The starting design was a nanobody set against the protein VraC from Staphylococcus massiliensis.

Target sequence: MIEGAFSKEEVEAYTSIFGLDDRDGVPPLYLASVWPKFKMFQPFHRAEILLLKTSVSVHDILEVHTSYRFQLTHIRTKVLRGSIYYTFKLSVFKQSTLIVEVTQTFVQSEVSHEIFS

Starting nanobody: EVQLVESGGGLVQPGGSLRLSCAASGRTYGGYLRGWYRQAPGKGRELVAGILLMIGETGYADSVKGRFTISRDNAKNTLYLQMNSLRPEDTAVYYCAFTSPFRITGAGEEDNYWGQGTLVTVSS

Predicted structure:
Amino acid sequence: MIEGAFSKEEVEAYTSIFGLDDRDGVPPLYLASVWPKFKMFQPFHRAEILLLKTSVSVHDILEVHTSYRFQLTHIRTKVLRGSIYYTFKLSVFKQSTLIVEVTQTFVQSEVSHEIFS
Amino acid sequence: EVQLVESGGGLVQPGGSLRLSCAASGRTYGGYLRGWYRQAPGKGRELVAGILLMIGETGYADSVKGRFTISRDNAKNTLYLQMNSLRPEDTAVYYCAFTSPFRITGAGEEDNYWGQGTLVTVSS
């Protein structure tokens, strides 16, 4: 679990170049930038992984300059035909209230193999 | 640890072209924005182009859209900025950066990686 906040300046720069509406706080897309901060995700720093699937559950708006708690859960790892599929869930809390959940599946070739389970 | 080294800056006439390169040493998780920033004399630093690799999206500031193209060579771990139809207002120091808008409580900006910059001068 980690605690942190989104920088207003950086979020606004990103929304400007990607043509996103920045009036509703932090776009959930930017939650992908949190994954490298987790120790559980360190094996992926050296691996060539690709994002395959994203599911997002939004209960409230993510605000800039607001401290949130982030919990990363490893859901499963599946090996299929020379590829390794990793599924993680990121849960975002303000105090004890769930704000957003993102479930992402990544794929990696067995040549670059990293195993979580 | 990632180190970024820009190259390809120089002096060019208006309407000309330059290609900037950013060689990355080390590997980074693809969740960082891989981007080009520029800073003109007396102005703030501006993000002009970026790739968010994990989702395959590229983006451009309105001031450069249609003239600049960001691209990546995975084998060389190198990020490029092709700059066409250059104008005097494109004169700046250009920085390659791998950035995250997220900050861990108590951490500084050490989670972002920046090059030293390469000067581009567009003069008539």
């Amino acid at each position: 679990m980690i605690e942190g906040a989104f920088s207003k300046e950086e979020v606004e720069a990103y929304t400007s170049i990607f043509g996103l509406d920045d009036r509703d706080g932090v776009p959930p897309l930017y939650l992908a930038s949190v994954w490298p901060k987790f120790k559980m995700f360190q094996p992926f720093h050296r691996a060539e992984i690709l994002l395959l699937k994203t599911s997002v559950s939004v209960h409230d708006i993510l605000e800039v300059h607001t401290s949130y708690r982030f919990q990363l859960t490893h859901i499963r790892t599946k090996v299929l035909r020379g590829s390794i599929y990793y599924t993680f869930k990121l849960s975002v809390f303000k105090q004890s209230t769930l704000i957003v959940e993102v479930t992402q599946t990544f794929v990696q070739s067995e040549v670059s193999h990293e195993i979580f389970s | 640890e990632v180190q970024l080294v820009e190259s390809g800056g120089g002096l060019v006439q208006p309407g000309g072209s330059l290609r900037l390169s950013c060689a990355a040493s080390g590997r980074t998780y693809g969740g960082y924005l891989r981007g080009w920033y520029r800073q003109a004399p007396g102005k703030g630093r501006e993000l002009v182009a970026g790739i968010l690799l994990m989702i395959g999206e590229t983006g451009y500031a309105d001031s450069v859209k249609g003239r600049f193209t960001i691209s990546r060579d995975n084998a060389k771990n190198t990020l490029y900025l092709q700059m066409n139809s250059l104008r005097p207002e494109d004169t700046a120091v250009y920085y390659c950066a791998f950035t995250s808008p997220f900050r861990i409580t108590g951490a500084g900006e050490e989670d972002n990686y920046w090059g030293q910059g390469t000067l581009v001068t567009v003069s008539s």

Numbering runs sequentially along each chain, not by an antibody scheme. The binder's CDR3 lay along the target's N-terminal strand, making backbone hydrogen bonds with target E3, A5 and S7. CDR1, CDR2 and part of the framework covered the helix bearing target Y14, I17 and F18. All structures and effects described here are a model's predictions, plausible but not verified by experiment. Each round mutated the best design so far, called the parent.

## Round 1: positions 29 and 55

The mutations were Y to S at position 29 in CDR1 and I to N at position 55 in CDR2. The tyrosine had rested against target W35, P36, F41 and I49, the isoleucine against target L29. The pair was flagged as a possible affinity gain and became the parent.

Both new residues only grazed the target, but binder Y32 moved from target P36 to Y14, Y30 and A32. Removing one ring may have let its neighbour settle better.

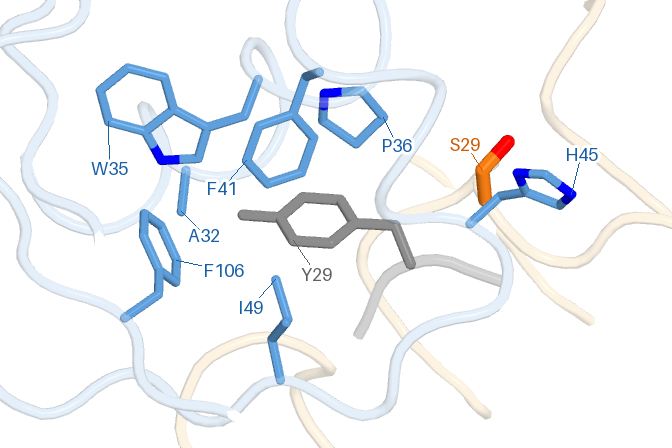
Y to S at position 29, with the old side chain gray, the new one orange, and target residues including W35, P36 and F41 blue. Throughout, dashed lines are the polar contacts of just the one model drawn; some don't hold up in repeat predictions, and the text doesn't count them.

## Round 2: positions 31 and 111

G to T at position 31 came with D to L at position 111. The glycine had brushed target P36, and the CDR3 aspartate had formed a salt bridge with target K37. The model estimated that binding diminished sharply, and the parent stayed.

The threonine found no steady partner, and the leucine hardly reached target K37. Losing the charge pair was a likely cost.

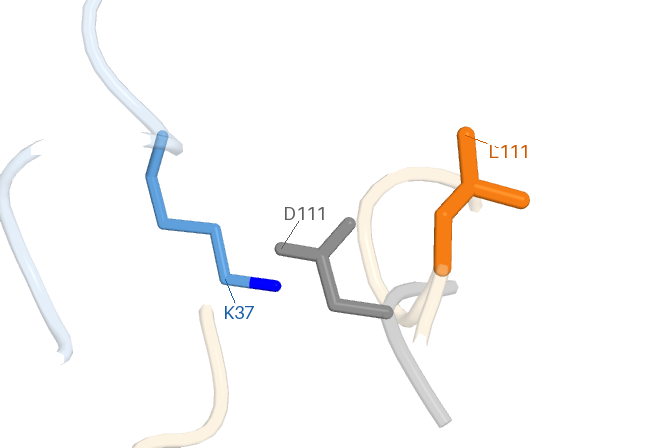
D to L at position 111, beside target K37.

## Round 3: positions 32 and 33

CDR1 received Y to G at position 32 and L to V at position 33. The tyrosine had contacted target Y14, Y30, A32 and S33 and hydrogen-bonded to the target L29 backbone; the leucine had touched target Y14 and F18. In predicted binding, this was a step backward.

Glycine only skimmed target S33, and valine kept target Y14 but lost F18. The smaller residues probably left this aromatic surface poorly covered.

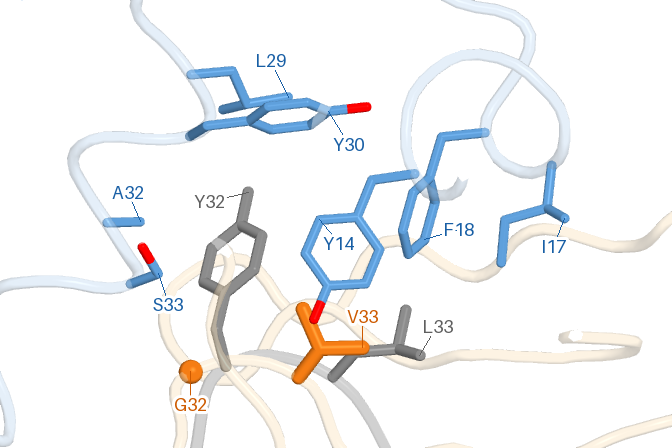
Y to G at position 32 and L to V at position 33, near target Y14, F18 and Y30.

## Round 4: positions 57, 99 and 104

This round combined E to L at position 57, T to V at position 99 and I to A at position 104. The old residues had, respectively, touched target F18, hydrogen-bonded to target Y14, and lain against target I2 and K37. The set was flagged as a possible affinity loss and dropped.

Leucine still met target F18. Valine, lacking threonine's hydroxyl, lost the hydrogen bonding, and alanine barely reached the strand. Either loss could have mattered.

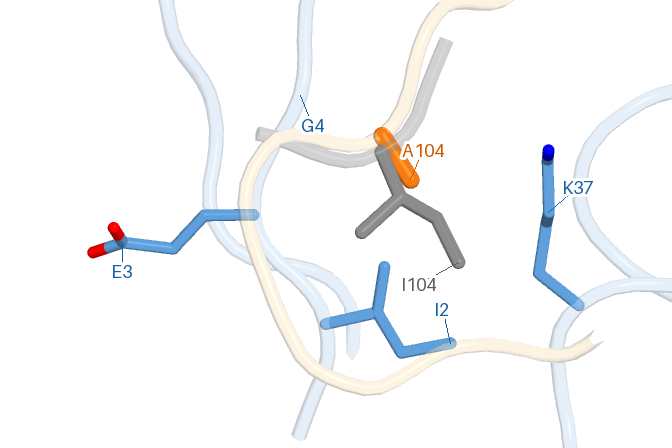
I to A at position 104, with target I2, E3, G4 and K37.

## Round 5: positions 100 and 102

S to D at position 100 accompanied F to I at position 102. The serine had made a backbone hydrogen bond to target Y14, while the phenylalanine sat among target I2, G4, A5, F6, V34, K37 and F70. The model estimated weaker binding than the parent's.

Aspartate gained a salt bridge with target K37 in place of the hydrogen bond, and isoleucine lost target I2 and K37. The branched side chain probably filled this largely hydrophobic pocket less well than the ring.

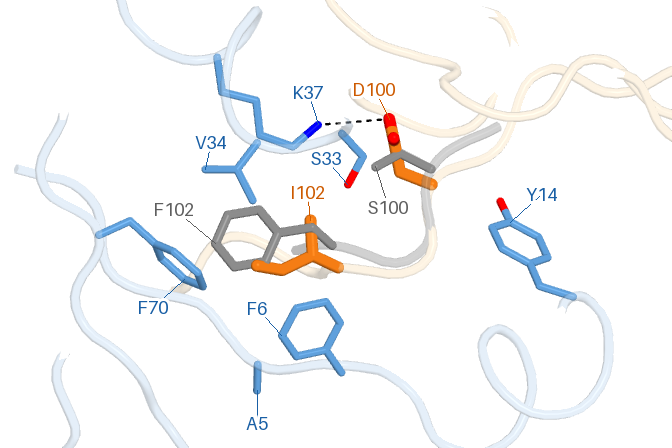
F to I at position 102 and S to D at position 100, near target F6, V34, K37 and F70.

## Round 6: positions 33 and 59

Next came L to I at position 33 and G to A at position 59. The leucine had leaned on target Y14 and F18, and the glycine lay just within reach of target I17 and F18. Predicted binding fell far behind the parent's.

The model could not place this variant reliably, so no contacts explained the result. A branch nearer the backbone or an added methyl may have crowded the helix.

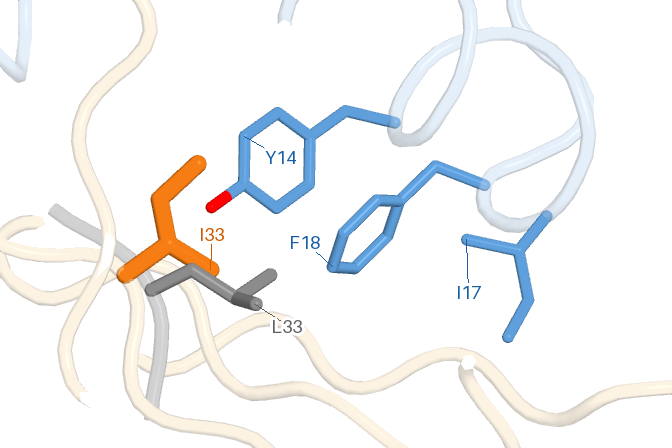
L to I at position 33, with target Y14, I17 and F18.

## Round 7: positions 29 and 111

S to Y at position 29 was paired with D to W at position 111. The serine had grazed target P36 and H45, and the aspartate had paired with target K37. The flag was a possible affinity loss, and neither mutation was kept.

Tyrosine pressed on target P36 and H45, while binder Y32 slid back to target P36, reversing its earlier move. Tryptophan touched target K37 but could not balance its charge. Both effects plausibly contributed.

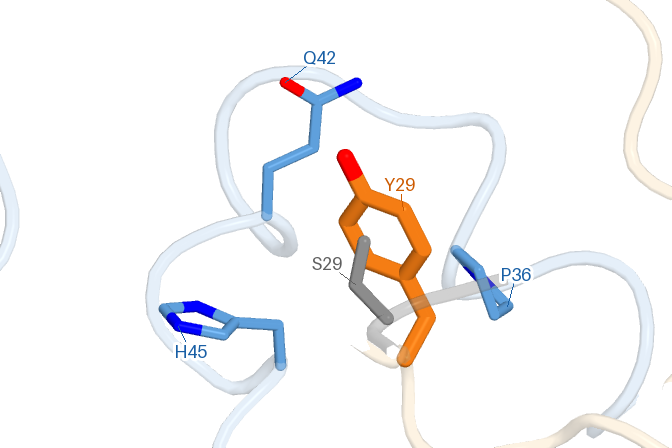
S to Y at position 29, near target P36, Q42 and H45.

## Round 8: positions 29, 32 and 104

The mutations were S to D at position 29, Y to F at position 32 and I to V at position 104. The serine had skimmed target P36 and H45, the tyrosine had sat by target Y14 and Y30, and the isoleucine had met target I2 and K37. The model estimated that they boosted binding, and this variant became the parent.

Aspartate contacted target H45, and valine retained target K37. Phenylalanine held target Y14, Y30 and S33 without the hydrogen bond to target L29, suggesting that the ring mattered more than its hydroxyl. No single mutation could be credited.

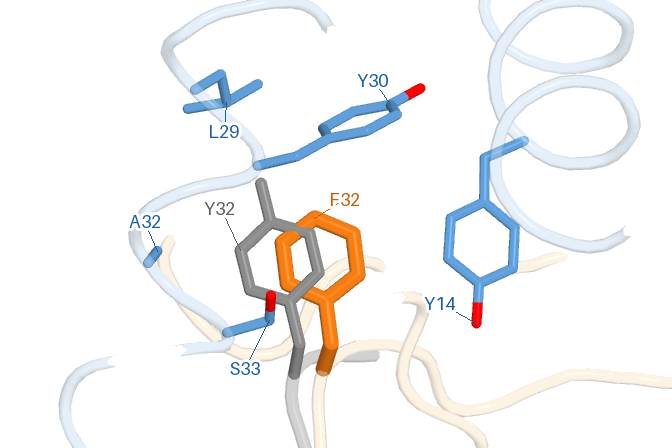
Y to F at position 32, among target Y14, L29, Y30 and S33.

## Round 9: positions 100 and 105

CDR3 took S to Y at position 100 and T to Y at position 105. The serine had hydrogen-bonded to target Y14, and the threonine had held the target E3 backbone through both its backbone and its hydroxyl. For predicted binding, this was a large step backward.

Binder Y100 turned to target P36, while binder Y105 spread over target E3, G4, A5 and S67, keeping its backbone bond. The added surface apparently did not repay the lost hydrogen bonds, including one from binder Y37 to target E10.

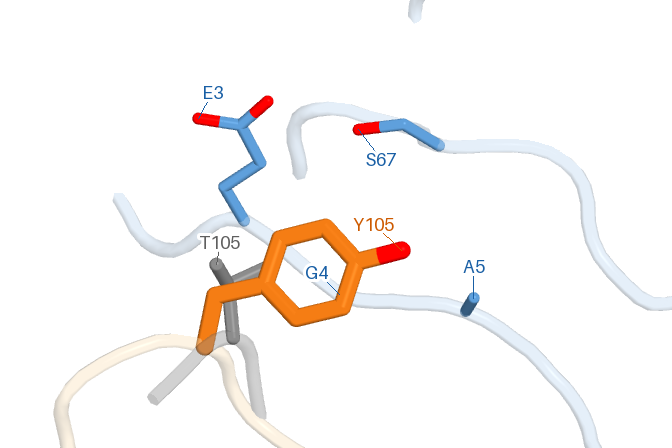
T to Y at position 105, with target E3, G4, A5 and S67.

## Round 10: positions 57, 101 and 111

E to D at position 57 joined P to F at position 101 and D to Y at position 111. The glutamate had touched target F18 and the aspartate target K37; the proline had nestled against target F6, Y14 and S33, its backbone bonded to target S7. The set was flagged as a possible large affinity loss.

The new aspartate barely reached target F18, and tyrosine met target P36 and K37 without a salt bridge. Phenylalanine lay against target E10, Y14 and Y30 and lost the backbone bond, perhaps being too bulky for proline's niche.

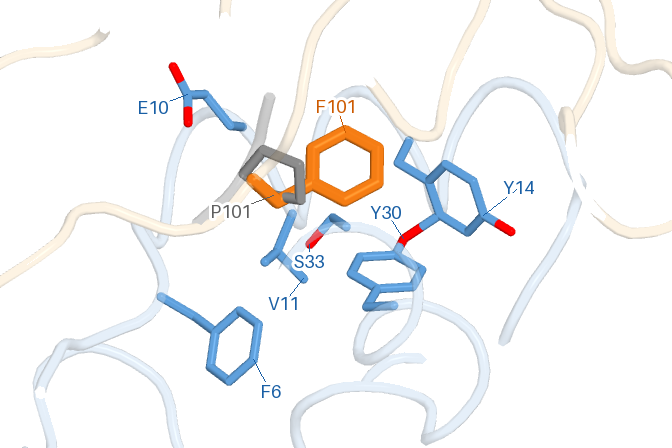
P to F at position 101, near target F6, E10, Y14 and Y30.

## Round 11: positions 99 and 100

T to S at position 99 and S to Q at position 100 replaced residues that had both hydrogen-bonded to target Y14. The model estimated stronger binding, and both mutations entered the parent.

Both bonds survived. Binder R103 gained contact with target S7, while binder D29 lost target H45. These small shifts did not clearly explain the gain.

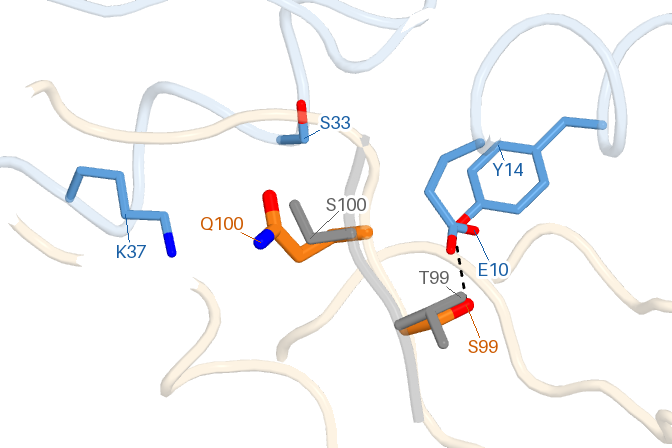
S to Q at position 100 and T to S at position 99, with target E10, Y14, S33 and K37.

## Round 12: positions 57, 101 and 105

This round brought E to Y at position 57, P to Q at position 101 and T to G at position 105. The glutamate had touched target F18, and the proline and threonine had bonded to target S7 and E3, respectively. In predicted binding, the variant fell far below the parent.

No dependable binding arrangement emerged. Glutamine and glycine allow more backbone freedom than the residues they replaced, so CDR3 may have loosened.

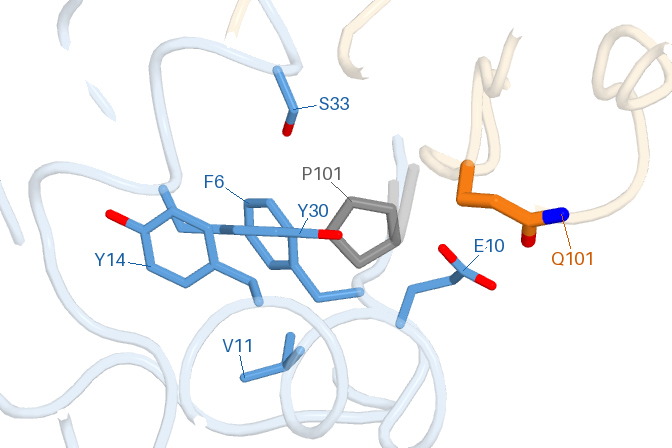
P to Q at position 101, near target F6, Y14 and S33.

## Round 13: positions 101 and 111

P to A at position 101 came with D to L at position 111. The proline had engaged target F6, S7, Y14 and S33, and the aspartate target K37. The flag was a possible steep loss of affinity.

Alanine shifted to target Y30, and leucine only brushed target E10. Binder E109 took over the salt bridge, but binder L33 and L47 lost target Y14. A substitute charge pair apparently could not offset the disturbed packing.

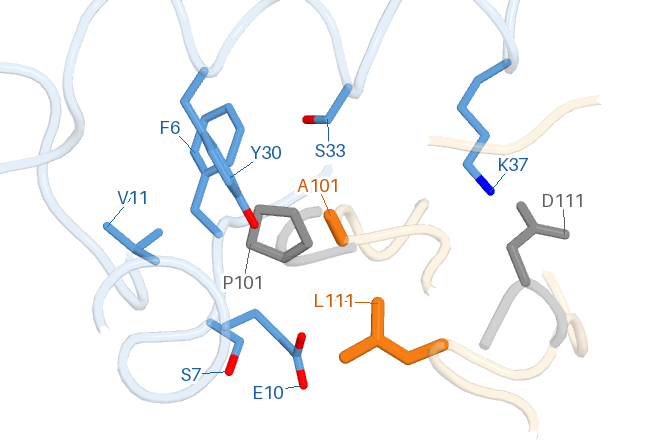
P to A at position 101 and D to L at position 111, with target F6, S7, Y30 and K37.

## Round 14: positions 100 and 104

The mutations were Q to K at position 100 and V to N at position 104. The glutamine's backbone had bonded to target Y14, and the valine had touched target I2 and K37. The model estimated greatly diminished binding.

The variant's placement was uncertain. Possibly lysine repelled target K37, or polar asparagine suited the nonpolar contact poorly.

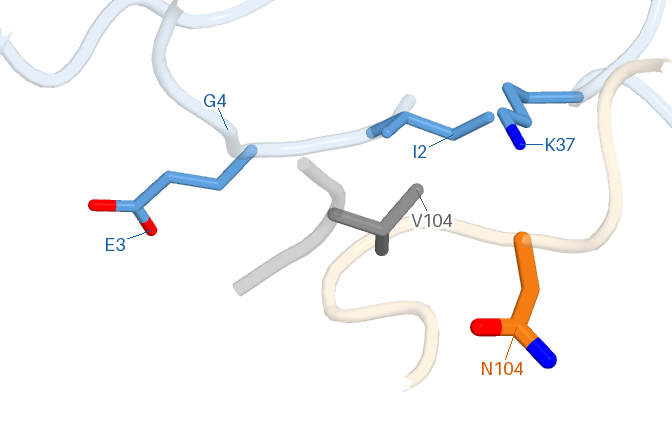
V to N at position 104, overlaid on the parent's pose, near target I2 and K37.

## Round 15: positions 50 and 103

G to R at position 50 in CDR2 accompanied R to K at position 103. The glycine had grazed target I17 and F18; the arginine had touched target S7 and paired its backbone with target A5. Predicted binding took a large step backward.

Lysine kept the backbone bond, and the new arginine formed a salt bridge with target E10. However, the nanobody shifted, and binder F32 lost target Y14, Y30 and S33. Bulk at position 50 may have forced the move.

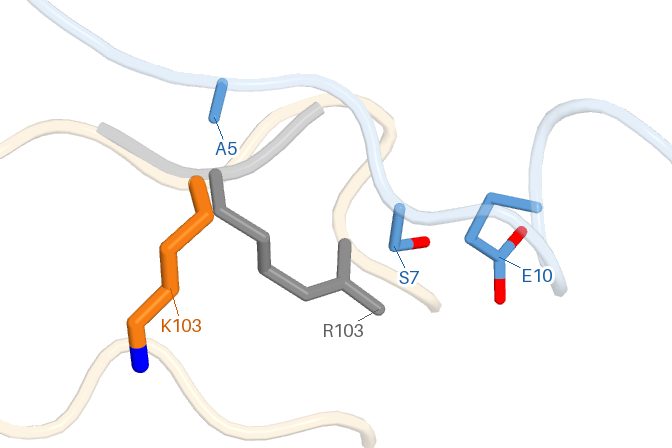
R to K at position 103, with target A5, S7 and E10.

## Round 16: positions 104, 105 and 112

CDR3 received V to A at position 104, T to I at position 105 and N to Q at position 112. The valine had met target I2 and K37, the threonine had bonded to target E3, and the asparagine had skimmed target E10. The set was flagged as a possible affinity loss.

Alanine only grazed the strand, and glutamine made no lasting contact. Isoleucine kept the backbone pairing but had no hydroxyl to offer. Reduced packing and the missing hydrogen bond were plausible causes.

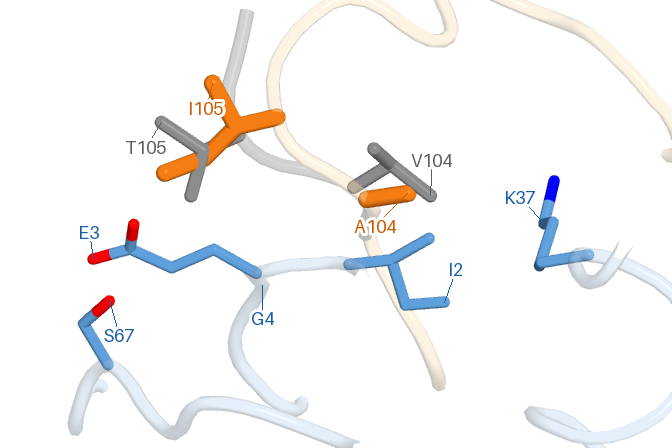
T to I at position 105 and V to A at position 104, near target I2, E3 and K37.

## Round 17: positions 50, 57 and 102

G to D at position 50 joined E to D at position 57 and F to Y at position 102. The glycine and glutamate had bordered target F18, and the phenylalanine had filled the pocket lined by target F6, V34 and F70. The model estimated much weaker binding, and the parent stayed.

There was no trustworthy pose to interpret. Burying a charge by the helix or a hydroxyl in the pocket could have been costly.

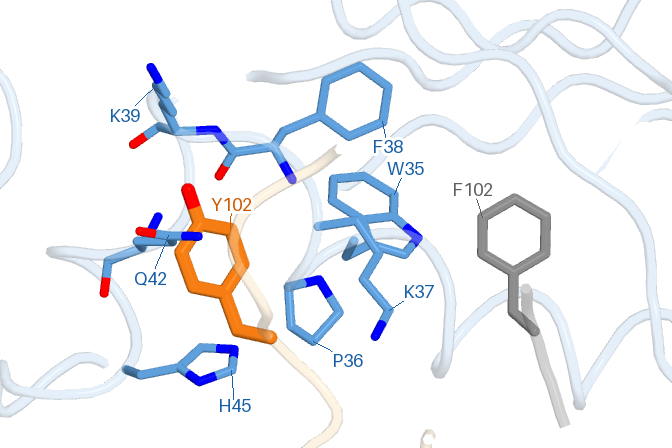
F to Y at position 102, overlaid on the parent's pose, with target W35, P36, K37 and F38.

## What the predictions favored

The best design came from round 11 and was predicted to bind far better than the start. It carried D29, F32, N55, S99, Q100 and V104, accumulated in rounds 1, 8 and 11.

Final nanobody: EVQLVESGGGLVQPGGSLRLSCAASGRTDGGFLRGWYRQAPGKGRELVAGILLMNGETGYADSVKGRFTISRDNAKNTLYLQMNSLRPEDTAVYYCAFSQPFRVTGAGEEDNYWGQGTLVTVSS

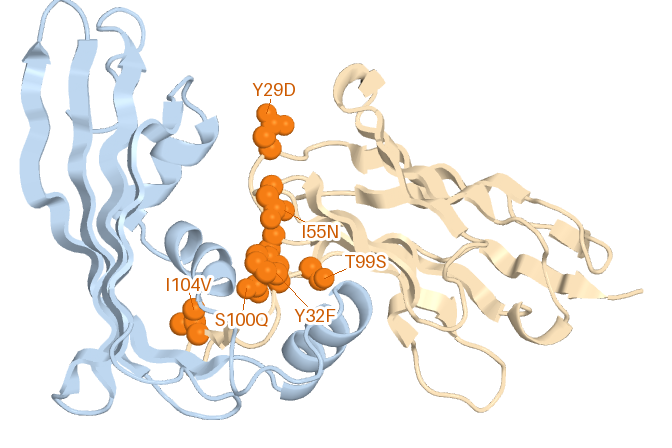
The final complex, with the target pale blue, the binder pale orange, and side chains differing from the start as orange spheres.

Because mutations always came in groups, preferences at single positions remain inferences. Along the target's strand, the predictions favored a backbone-paired CDR3 with proline at 101, phenylalanine at 102, a branched hydrophobic residue at 104 and threonine at 105, plus aspartate at 111 facing target K37. Around target Y14 and F18, they favored a binder with an aromatic ring at 32, leucine at 33, a small hydroxyl side chain at 99 and serine or glutamine at 100.

They disfavored tyrosine at binder position 29, charge or a large ring at 100, and replacing the glycines at 50 and 59. Designs that gained a new salt bridge while giving up established packing consistently fared worse in the model.